Mutating a nanobody against a BrnT family toxin

Target, a bacterial BrnT family toxin: MIKFDWDPAKAASNLRKHGVSFEEAKSVFYDEFAIQFYDASHSSDEERFLMLGMSSGAHLLLVCHCERDSGGVIRIISARKATQHESSFYGQ

Starting nanobody, numbered sequentially along the chain: EVQLQESGGGLVQAGGSLRLSCAASGSISSRYNAGWYRQAPGKQREVVAVINSRGRILYVDSVKGRFTISRDNAKNTVYLQMNSLKPEDTAVYYCNVWSNGIRFRNEWGKGTLVTVSS

Co-folded model of the target and the binder:
């Protein structure tokens, strides 16, 4: 099984702001058709990536993540529903 | 466990061609998706081309008709053939492979510089 972690305060904020739980966001990492992008908008010490994929709730999500423990843990940073433009990259 | 090595970058005149290779060390499942990304000086890293595990291909509009992504699963290698190069194509080019499912994998190369002179 894939291991996940996240900041509970950020998870709560993300749910209020975007209506997406990090529990649902985890499911995107089981979508074999998900498309990866690099998150260039951040200047933190850690590299961040974007995963565009279908959730267990049948939503197309964009999930910001990074890797912990040498790739053994996925850290979820944020999640939201994909825009119409972003959706065009999925399923082409 | 999987490490990516890009090669084929260099200096080329406008109108020229280069072929980038991304060789993986270690085992890569045929279920891996692969992509090429680039970062020009002072700009954000952007997708260039993706080839998914089923062979479906996506290109950004600025490279359509000029670039071709392909893969050779027997050699664990992904290629980017870049033709009709323009100075705007100058960037560091990165290879990425990923797979989702029971086990998640996400590996990035260190990049190879492509410089297109006018």
């Amino acid at each position: 099984m894939i291991k996940f972690d996240w900041d509970p305060a950020k998870a709560a904020s993300n749910l209020r702001k975007h209506g997406v739980s990090f529990e649902e966001a985890k499911s995107v990492f089981y979508d074999e058709f998900a498309i990866q992008f690099y998150d260039a908008s951040h200047s933190s010490d850690e590299e961040r990536f974007l995963m565009l994929g279908m959730s267990s709730g049948a939503h197309l999500l964009l999930v910001c993540h990074c890797e912990r423990d040498s790739g053994g843990v996925i850290r979820i940073i944020s999640a939201r529903k994909a825009t119409q433009h972003e959706s065009s990259f999925y399923g082409q | 466990e999987v490490q990516l090595q890009e090669s084929g970058g260099g200096l080329v005149q406008a109108g020229g061609s280069l072929r980038l290779s991304c060789a993986a060390s270690g085992s890569i499942s045929s279920r891996y998706n692969a992509g090429w990304y680039r970062q020009a000086p002072g700009k954000q890293r952007e997708v260039v081309a993706v080839i998914n595990s089923r062979g479906r291909i996506l290109y950004v509009d600025s490279v359509k008709g000029r670039f071709t992504i392909s893969r050779d699963n027997a050699k664990n290698t992904v290629y980017l053939q870049m033709n009709s190069l323009k100075p705007e194509d100058t960037a560091v080019y990165y290879c990425n492979v990923w797979s989702n499912g029971i086990r998640f994998r996400n590996e990035w190369g260190k990049g190879t510089l492509v410089t297109v002179s006018s």

None of these binders was made or tested; all structures and binding effects are predictions.

Step 1. Binder Asn52 and Ser53 in CDR2 have no stable contacts, while Asn100 in CDR3 hydrogen-bonds to the backbone of target Val28 and Asp31. Is predicted binding worse or better with N52H/S53R/N100P?

Result: Much worse, and no reliable pose emerges. Proline cannot donate Asn100's hydrogen bonds, which may contribute. The starting nanobody remains the working design.

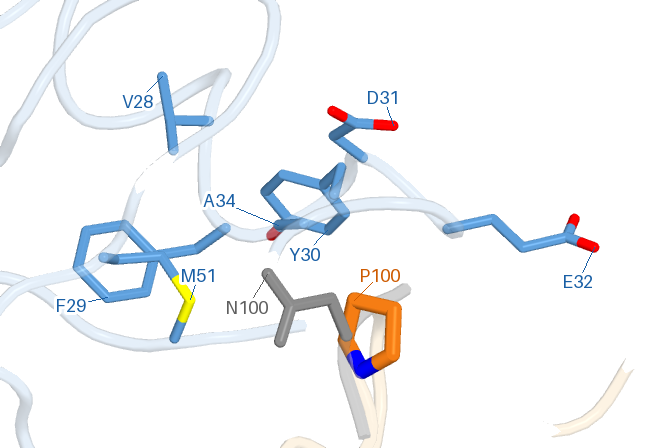
N100P near target Val28, Phe29 and Asp31, with the old side chain gray, the new one orange and target residues blue. The close-ups each come from a single predicted structure, whose polar contacts are dashed; some don't hold up in repeat predictions, and the text doesn't count them.

Step 2. Binder Asn52 has no steady partner, and Ile102 in CDR3 only grazes target Met1, Ile2 and Tyr30. Briefly: N52W/I102P and predicted binding?

Result: Improves it greatly, and both mutations enter the working design. Trp52 hydrogen-bonds to the backbone of target Phe33 and Ala34 and rests against Phe33, Ile35 and Gly91. Pro102 settles against target Tyr30. Filling unused space and stiffening CDR3 could both help.

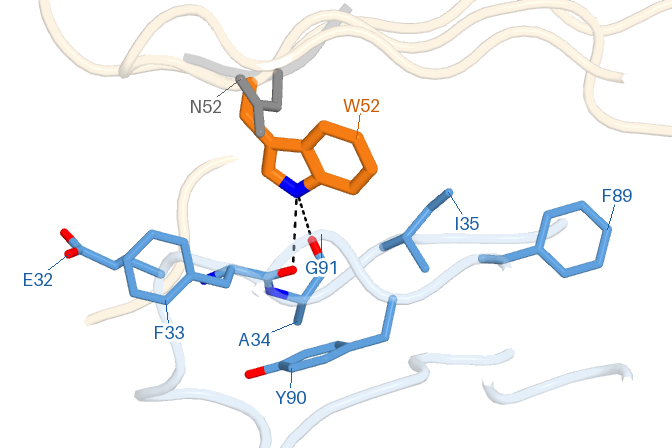
N52W among target Phe33, Ala34, Ile35 and Gly91.

Step 3. Binder Asn33 in CDR1 hydrogen-bonds to the backbone of target Glu32, Leu58 in CDR2 touches target Phe89, and Asn100 keeps its bonds. If the working design acquires N33T/L58I/N100P, which direction would predicted binding move?

Result: Sharply downward. Thr33 and Ile58 find no steady partners, and Pro100 lies against target Asp31 and Glu32 without hydrogen bonds. Losing these backbone anchors is a plausible cause.

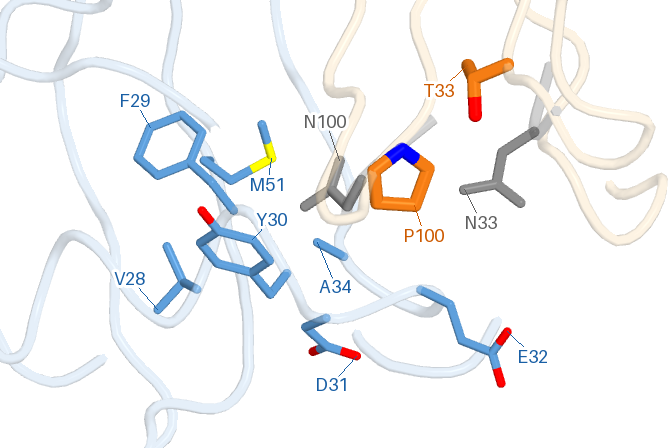
N100P and N33T near target Val28, Asp31 and Glu32.

Step 4. In CDR3, binder Asn96 touches target Gln36, Phe104 nestles among target Ile2, Phe29, Met51 and Ile74, and Asn106 hydrogen-bonds to target Gln36 and Glu67. Would you expect N96E/F104L/N106D to destabilise the complex?

Result: Yes, severely, with no trustworthy pose. Leucine may underfill the hydrophobic patch, and the new acids may repel target Glu67.

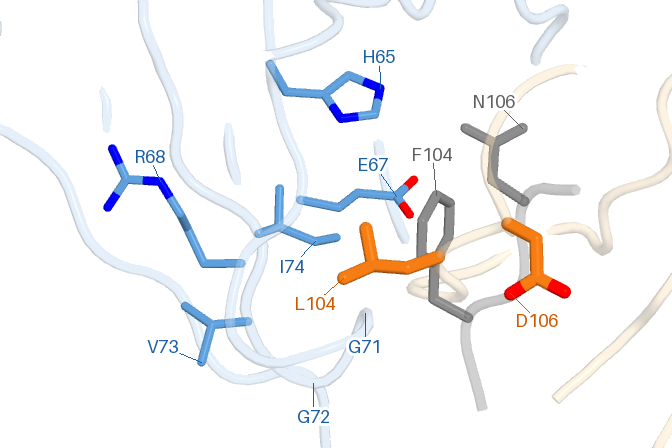
F104L and N106D, overlaid on the working design's pose, near target His65, Glu67 and Ile74.

Step 5. Binder Ile28 in CDR1 has no regular contact, while Trp52 and Asn100 both hydrogen-bond to the target backbone. Is predicted binding worse or better with I28D/W52H/N100P?

Result: Much worse. Asp28 finds no partner, and His52 bonds to the backbone of target Glu32 but misses Ile35. Pro100 again forfeits its hydrogen bonds. Its recurrence in large losses makes it suspect, though it never appears alone.

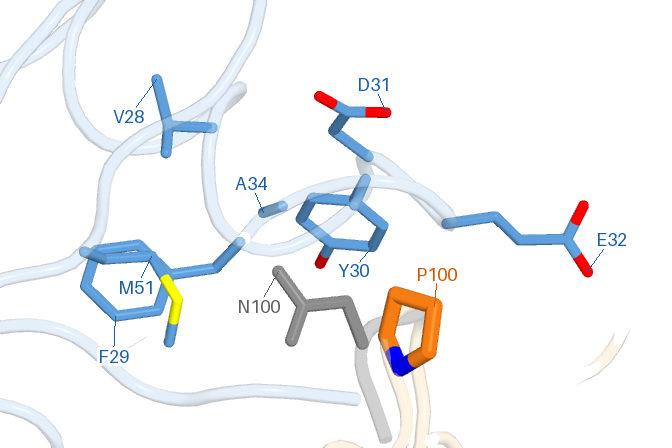
N100P beside target Tyr30, Asp31 and Glu32.

Step 6. Binder Arg54 in CDR2 forms a salt bridge with target Glu32 and leans on Phe33; binder Leu58 touches target Phe89. Briefly: R54D/L58I and predicted binding?

Result: Impairs it. Ile58 keeps target Phe89 and adds Gln92, but Asp54 only brushes Phe33. Trading a salt bridge for like charges is the likelier problem.

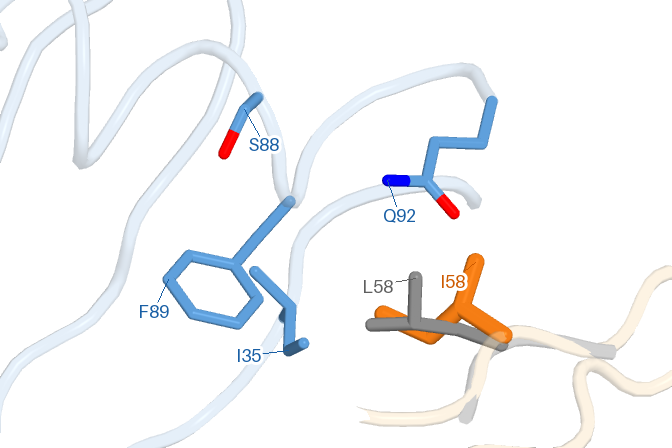
L58I near target Phe89 and Gln92.

Step 7. Binder Trp52 grips target Phe33 to Ile35, Leu58 meets target Phe89, and Phe104 fills its hydrophobic patch. With W52L/L58V/F104Y, which direction would predicted binding move?

Result: Downward. Val58 retains target Phe89, and Tyr104 gains a hydrogen bond to target Glu67 while losing Met51. Leu52 makes only glancing contact, and its lack of a side-chain donor for the target backbone may outweigh the new bond.

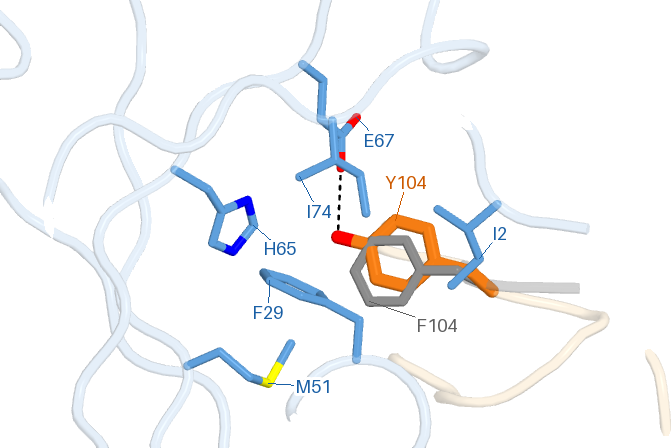
F104Y among target Ile2, Phe29, Met51, Glu67 and Ile74.

Step 8. Binder Trp52 bonds to the backbone of target Phe33 and Ala34, and Arg54 pairs with target Glu32. Would you expect W52H/R54D to destabilise the complex?

Result: Yes, considerably. His52 bonds to the backbone of target Glu32, Phe33 and Ala34, but both it and binder Val50 are out of touch with target Ile35. Asp54 again gives up the salt bridge. Weaker packing and charge repulsion may add up.

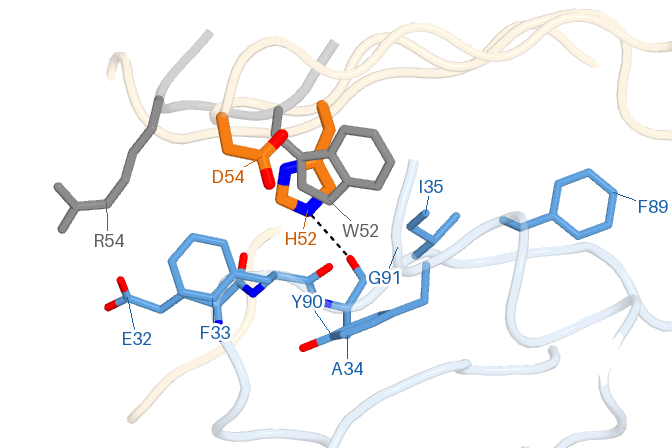
W52H and R54D near target Glu32, Phe33, Ala34 and Ile35.

Step 9. Binder Trp52 covers target Phe33, Ile35 and Gly91, Leu58 touches target Phe89, and Arg103 in CDR3 has no lasting contact. Is predicted binding worse or better with W52H/L58I/R103D?

Result: Better, and all three join the working design. His52 bonds to the backbone of target Glu32, Phe33 and Ala34, this time keeping Ile35. Ile58 spans target Ile35, Phe37 and Phe89, and binder Tyr37 shifts its hydrogen bond from target Gln36 to Tyr38. His52 and Ile58 both appeared in losing variants, so they may work only in combination, with Arg54 and Asn100 intact. Asp103 makes no steady contact, leaving its role unexplained.

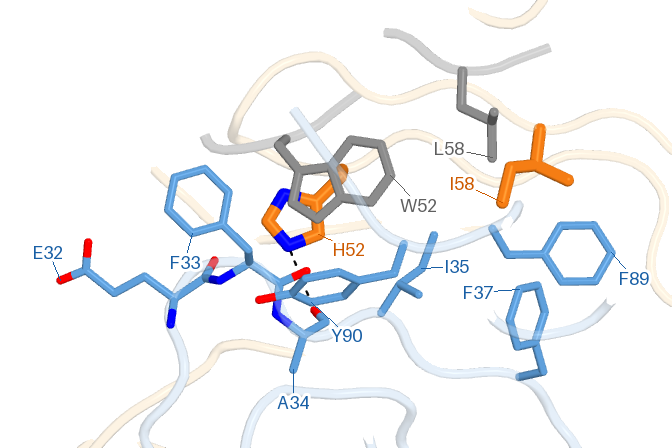
W52H and L58I against target Phe33, Ile35, Phe37 and Phe89.

Step 10. Binder Arg56 in CDR2 hydrogen-bonds to the backbone of target Ser88, Ile58 occupies its hydrophobic cluster, and Asn106 bonds to target Gln36 and touches Phe49. Briefly: R56H/I58L/N106D and predicted binding?

Result: Impairs it severely, and the pose becomes uncertain. Histidine may be too short to reach target Ser88, and Asp106 again brings an acid near target Glu67.

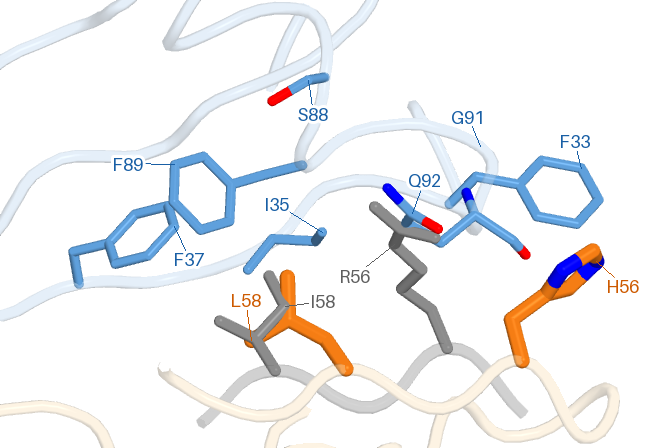
R56H and I58L near target Ile35, Phe37, Ser88 and Phe89.

Step 11. Binder Arg54 pairs with target Glu32, Arg56 bonds to target Ser88, and Phe104 contacts target Ile2, Phe29 and Ile74. Were the working design to acquire R54Y/R56Y/F104I, which direction would predicted binding move?

Result: Far downward, with no dependable pose. Two positive charges and the CDR3 ring vanish together, and any of these losses could be responsible.

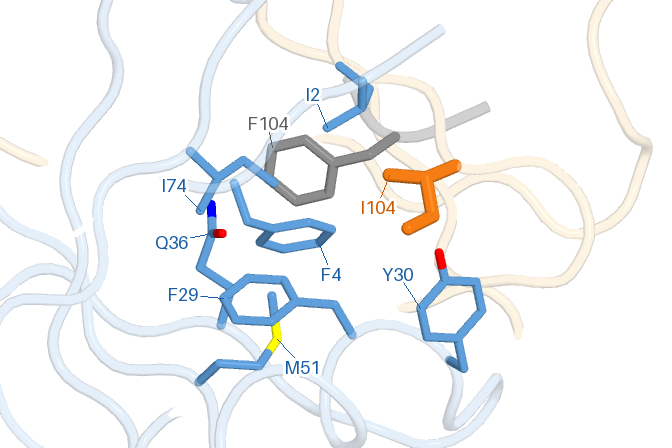
F104I near target Ile2, Phe29 and Ile74.

Step 12. Binder Arg54 holds its salt bridge, Ile58 meets target Ile35, Phe37 and Phe89, and Pro102 rests on target Tyr30. Would you expect R54L/I58E/P102M to destabilise the complex?

Result: Yes, strongly. Leu54 keeps target Phe33 but loses Glu32, while Met102 still reaches target Tyr30. Glu58 leaves target Ile35 and Phe37, probably because a carboxylate sits poorly among nonpolar groups.

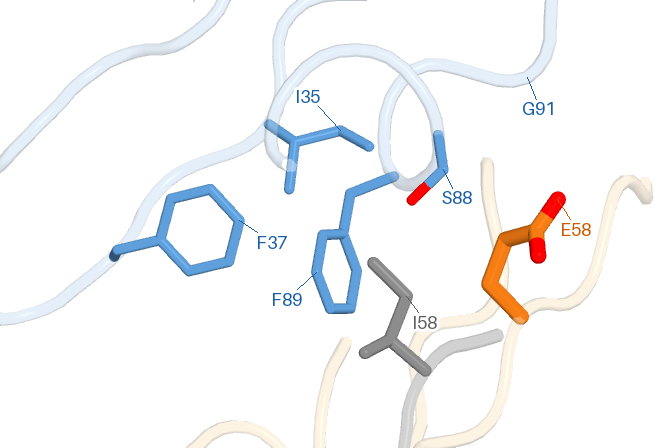
I58E near target Ile35, Phe37 and Phe89.

Step 13. Binder Val50 in CDR2 touches target Ile35 and Phe37, Trp98 in CDR3 lies over target Ile35 and Gln36, and Asn106 bonds to that glutamine. Is predicted binding worse or better with V50Y/W98V/N106H?

Result: Much worse. Tyr50 adds a bond to the backbone of target Gln36, but binder His52 and Ile58 lose contacts, suggesting crowding. Val98 loses target Ile35, and His106 exchanges the Gln36 bond for one from its own backbone to target Glu67.

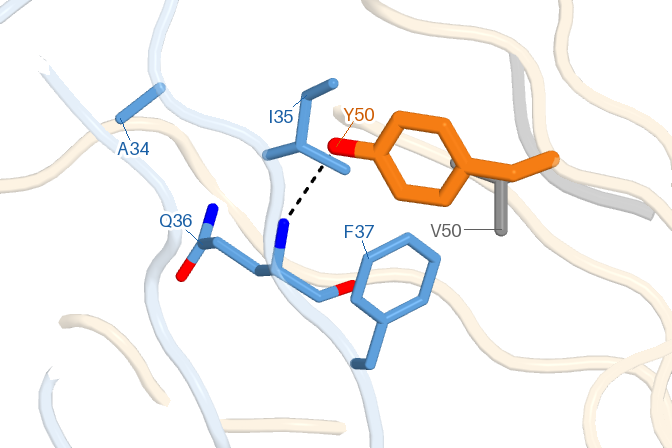
V50Y beside target Ile35, Gln36 and Phe37.

Step 14. Binder Gly101 in CDR3 makes a backbone-to-backbone hydrogen bond with target Phe29, and Asn106 contacts target Gln36 and Phe49. Briefly: G101H/N106Y and predicted binding?

Result: Impairs it greatly, leaving no credible pose. The loop may need glycine's backbone freedom, or the larger side chains may not fit.

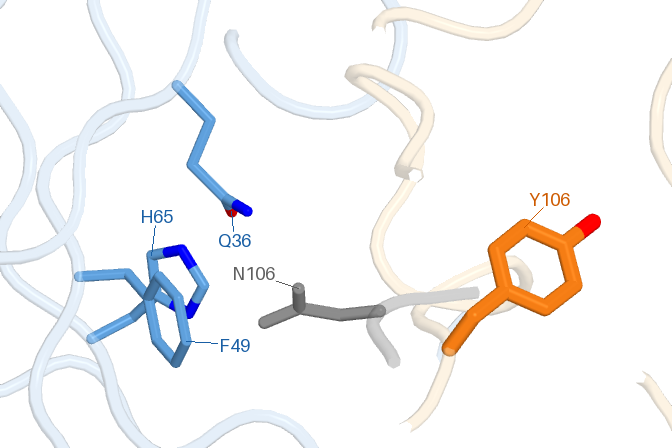
N106Y, overlaid on the working design's pose, near target Gln36, Phe49 and His65.

Step 15. Binder Val50 and Trp98 both press against target Ile35. Given V50L/W98Q, which direction would predicted binding move?

Result: Steeply downward. Leu50 keeps valine's partners, but Gln98 retains only target Gln36. As in step 13, binder His52 loses target Ile35 and Ile58 loses target Phe37. Both variants enlarge position 50 and shrink position 98, so either change could be disturbing this cluster.

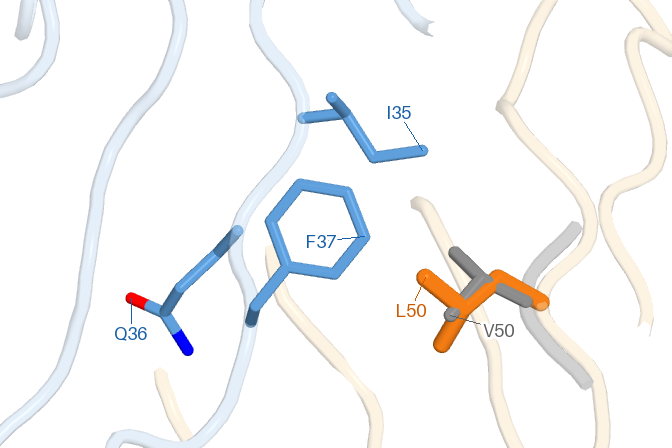
V50L beside target Ile35, Gln36 and Phe37.

Step 16. Binder Arg54 engages target Glu32 and Phe33, and Pro102 touches target Tyr30. Would you expect R54Y/P102F to destabilise the complex?

Result: Yes, substantially. Tyr54 keeps target Phe33 without the salt bridge, and Phe102 adds no partner beyond target Tyr30. The lost charge pair and a looser CDR3 are both plausible causes.

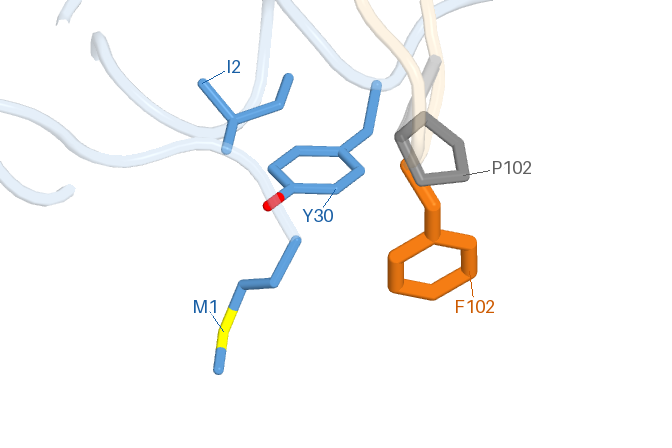
P102F near target Met1, Ile2 and Tyr30.

The best design is that of step 9, carrying N52H/L58I/I102P/R103D relative to the start. Its modelled interface is confident, and its predicted binding is far better than the starting nanobody's.

Final sequence: EVQLQESGGGLVQAGGSLRLSCAASGSISSRYNAGWYRQAPGKQREVVAVIHSRGRIIYVDSVKGRFTISRDNAKNTVYLQMNSLKPEDTAVYYCNVWSNGPDFRNEWGKGTLVTVSS

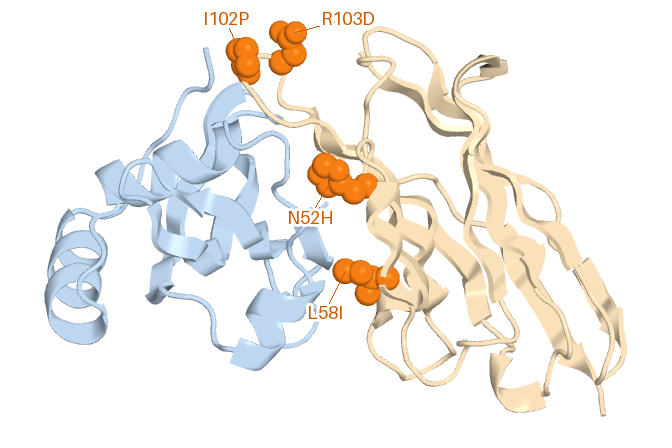
The final complex, with the target pale blue, the binder pale orange and side chains that differ from the start as orange spheres.

What does this target want from a binder? The predictions favor hydrogen bonds to its exposed backbone, supported by close hydrophobic packing. At binder position 52 they favor a ring that donates hydrogen bonds, histidine or tryptophan, with Asn100 and Gly101 securing the neighbouring target backbone. Compact Val50 and Ile58 and broad Trp98 cover the surface around target Ile35, while Phe104 and Pro102 meet target Phe29 and Tyr30. Arg54 supplies a positive charge for target Glu32, Arg56 reaches target Ser88, and the small neutral Asn106 bonds to target Gln36. Binder framework residues Tyr37, Arg45 and Trp108, never varied, surround target Tyr38.

The predictions disfavor proline at binder position 100, acids at 54, 58 or 106, any loss of Arg54, extra bulk at 50, 101 or 106, and smaller side chains at 98 or 104. Every step combined mutations, so these preferences are inferences about each position.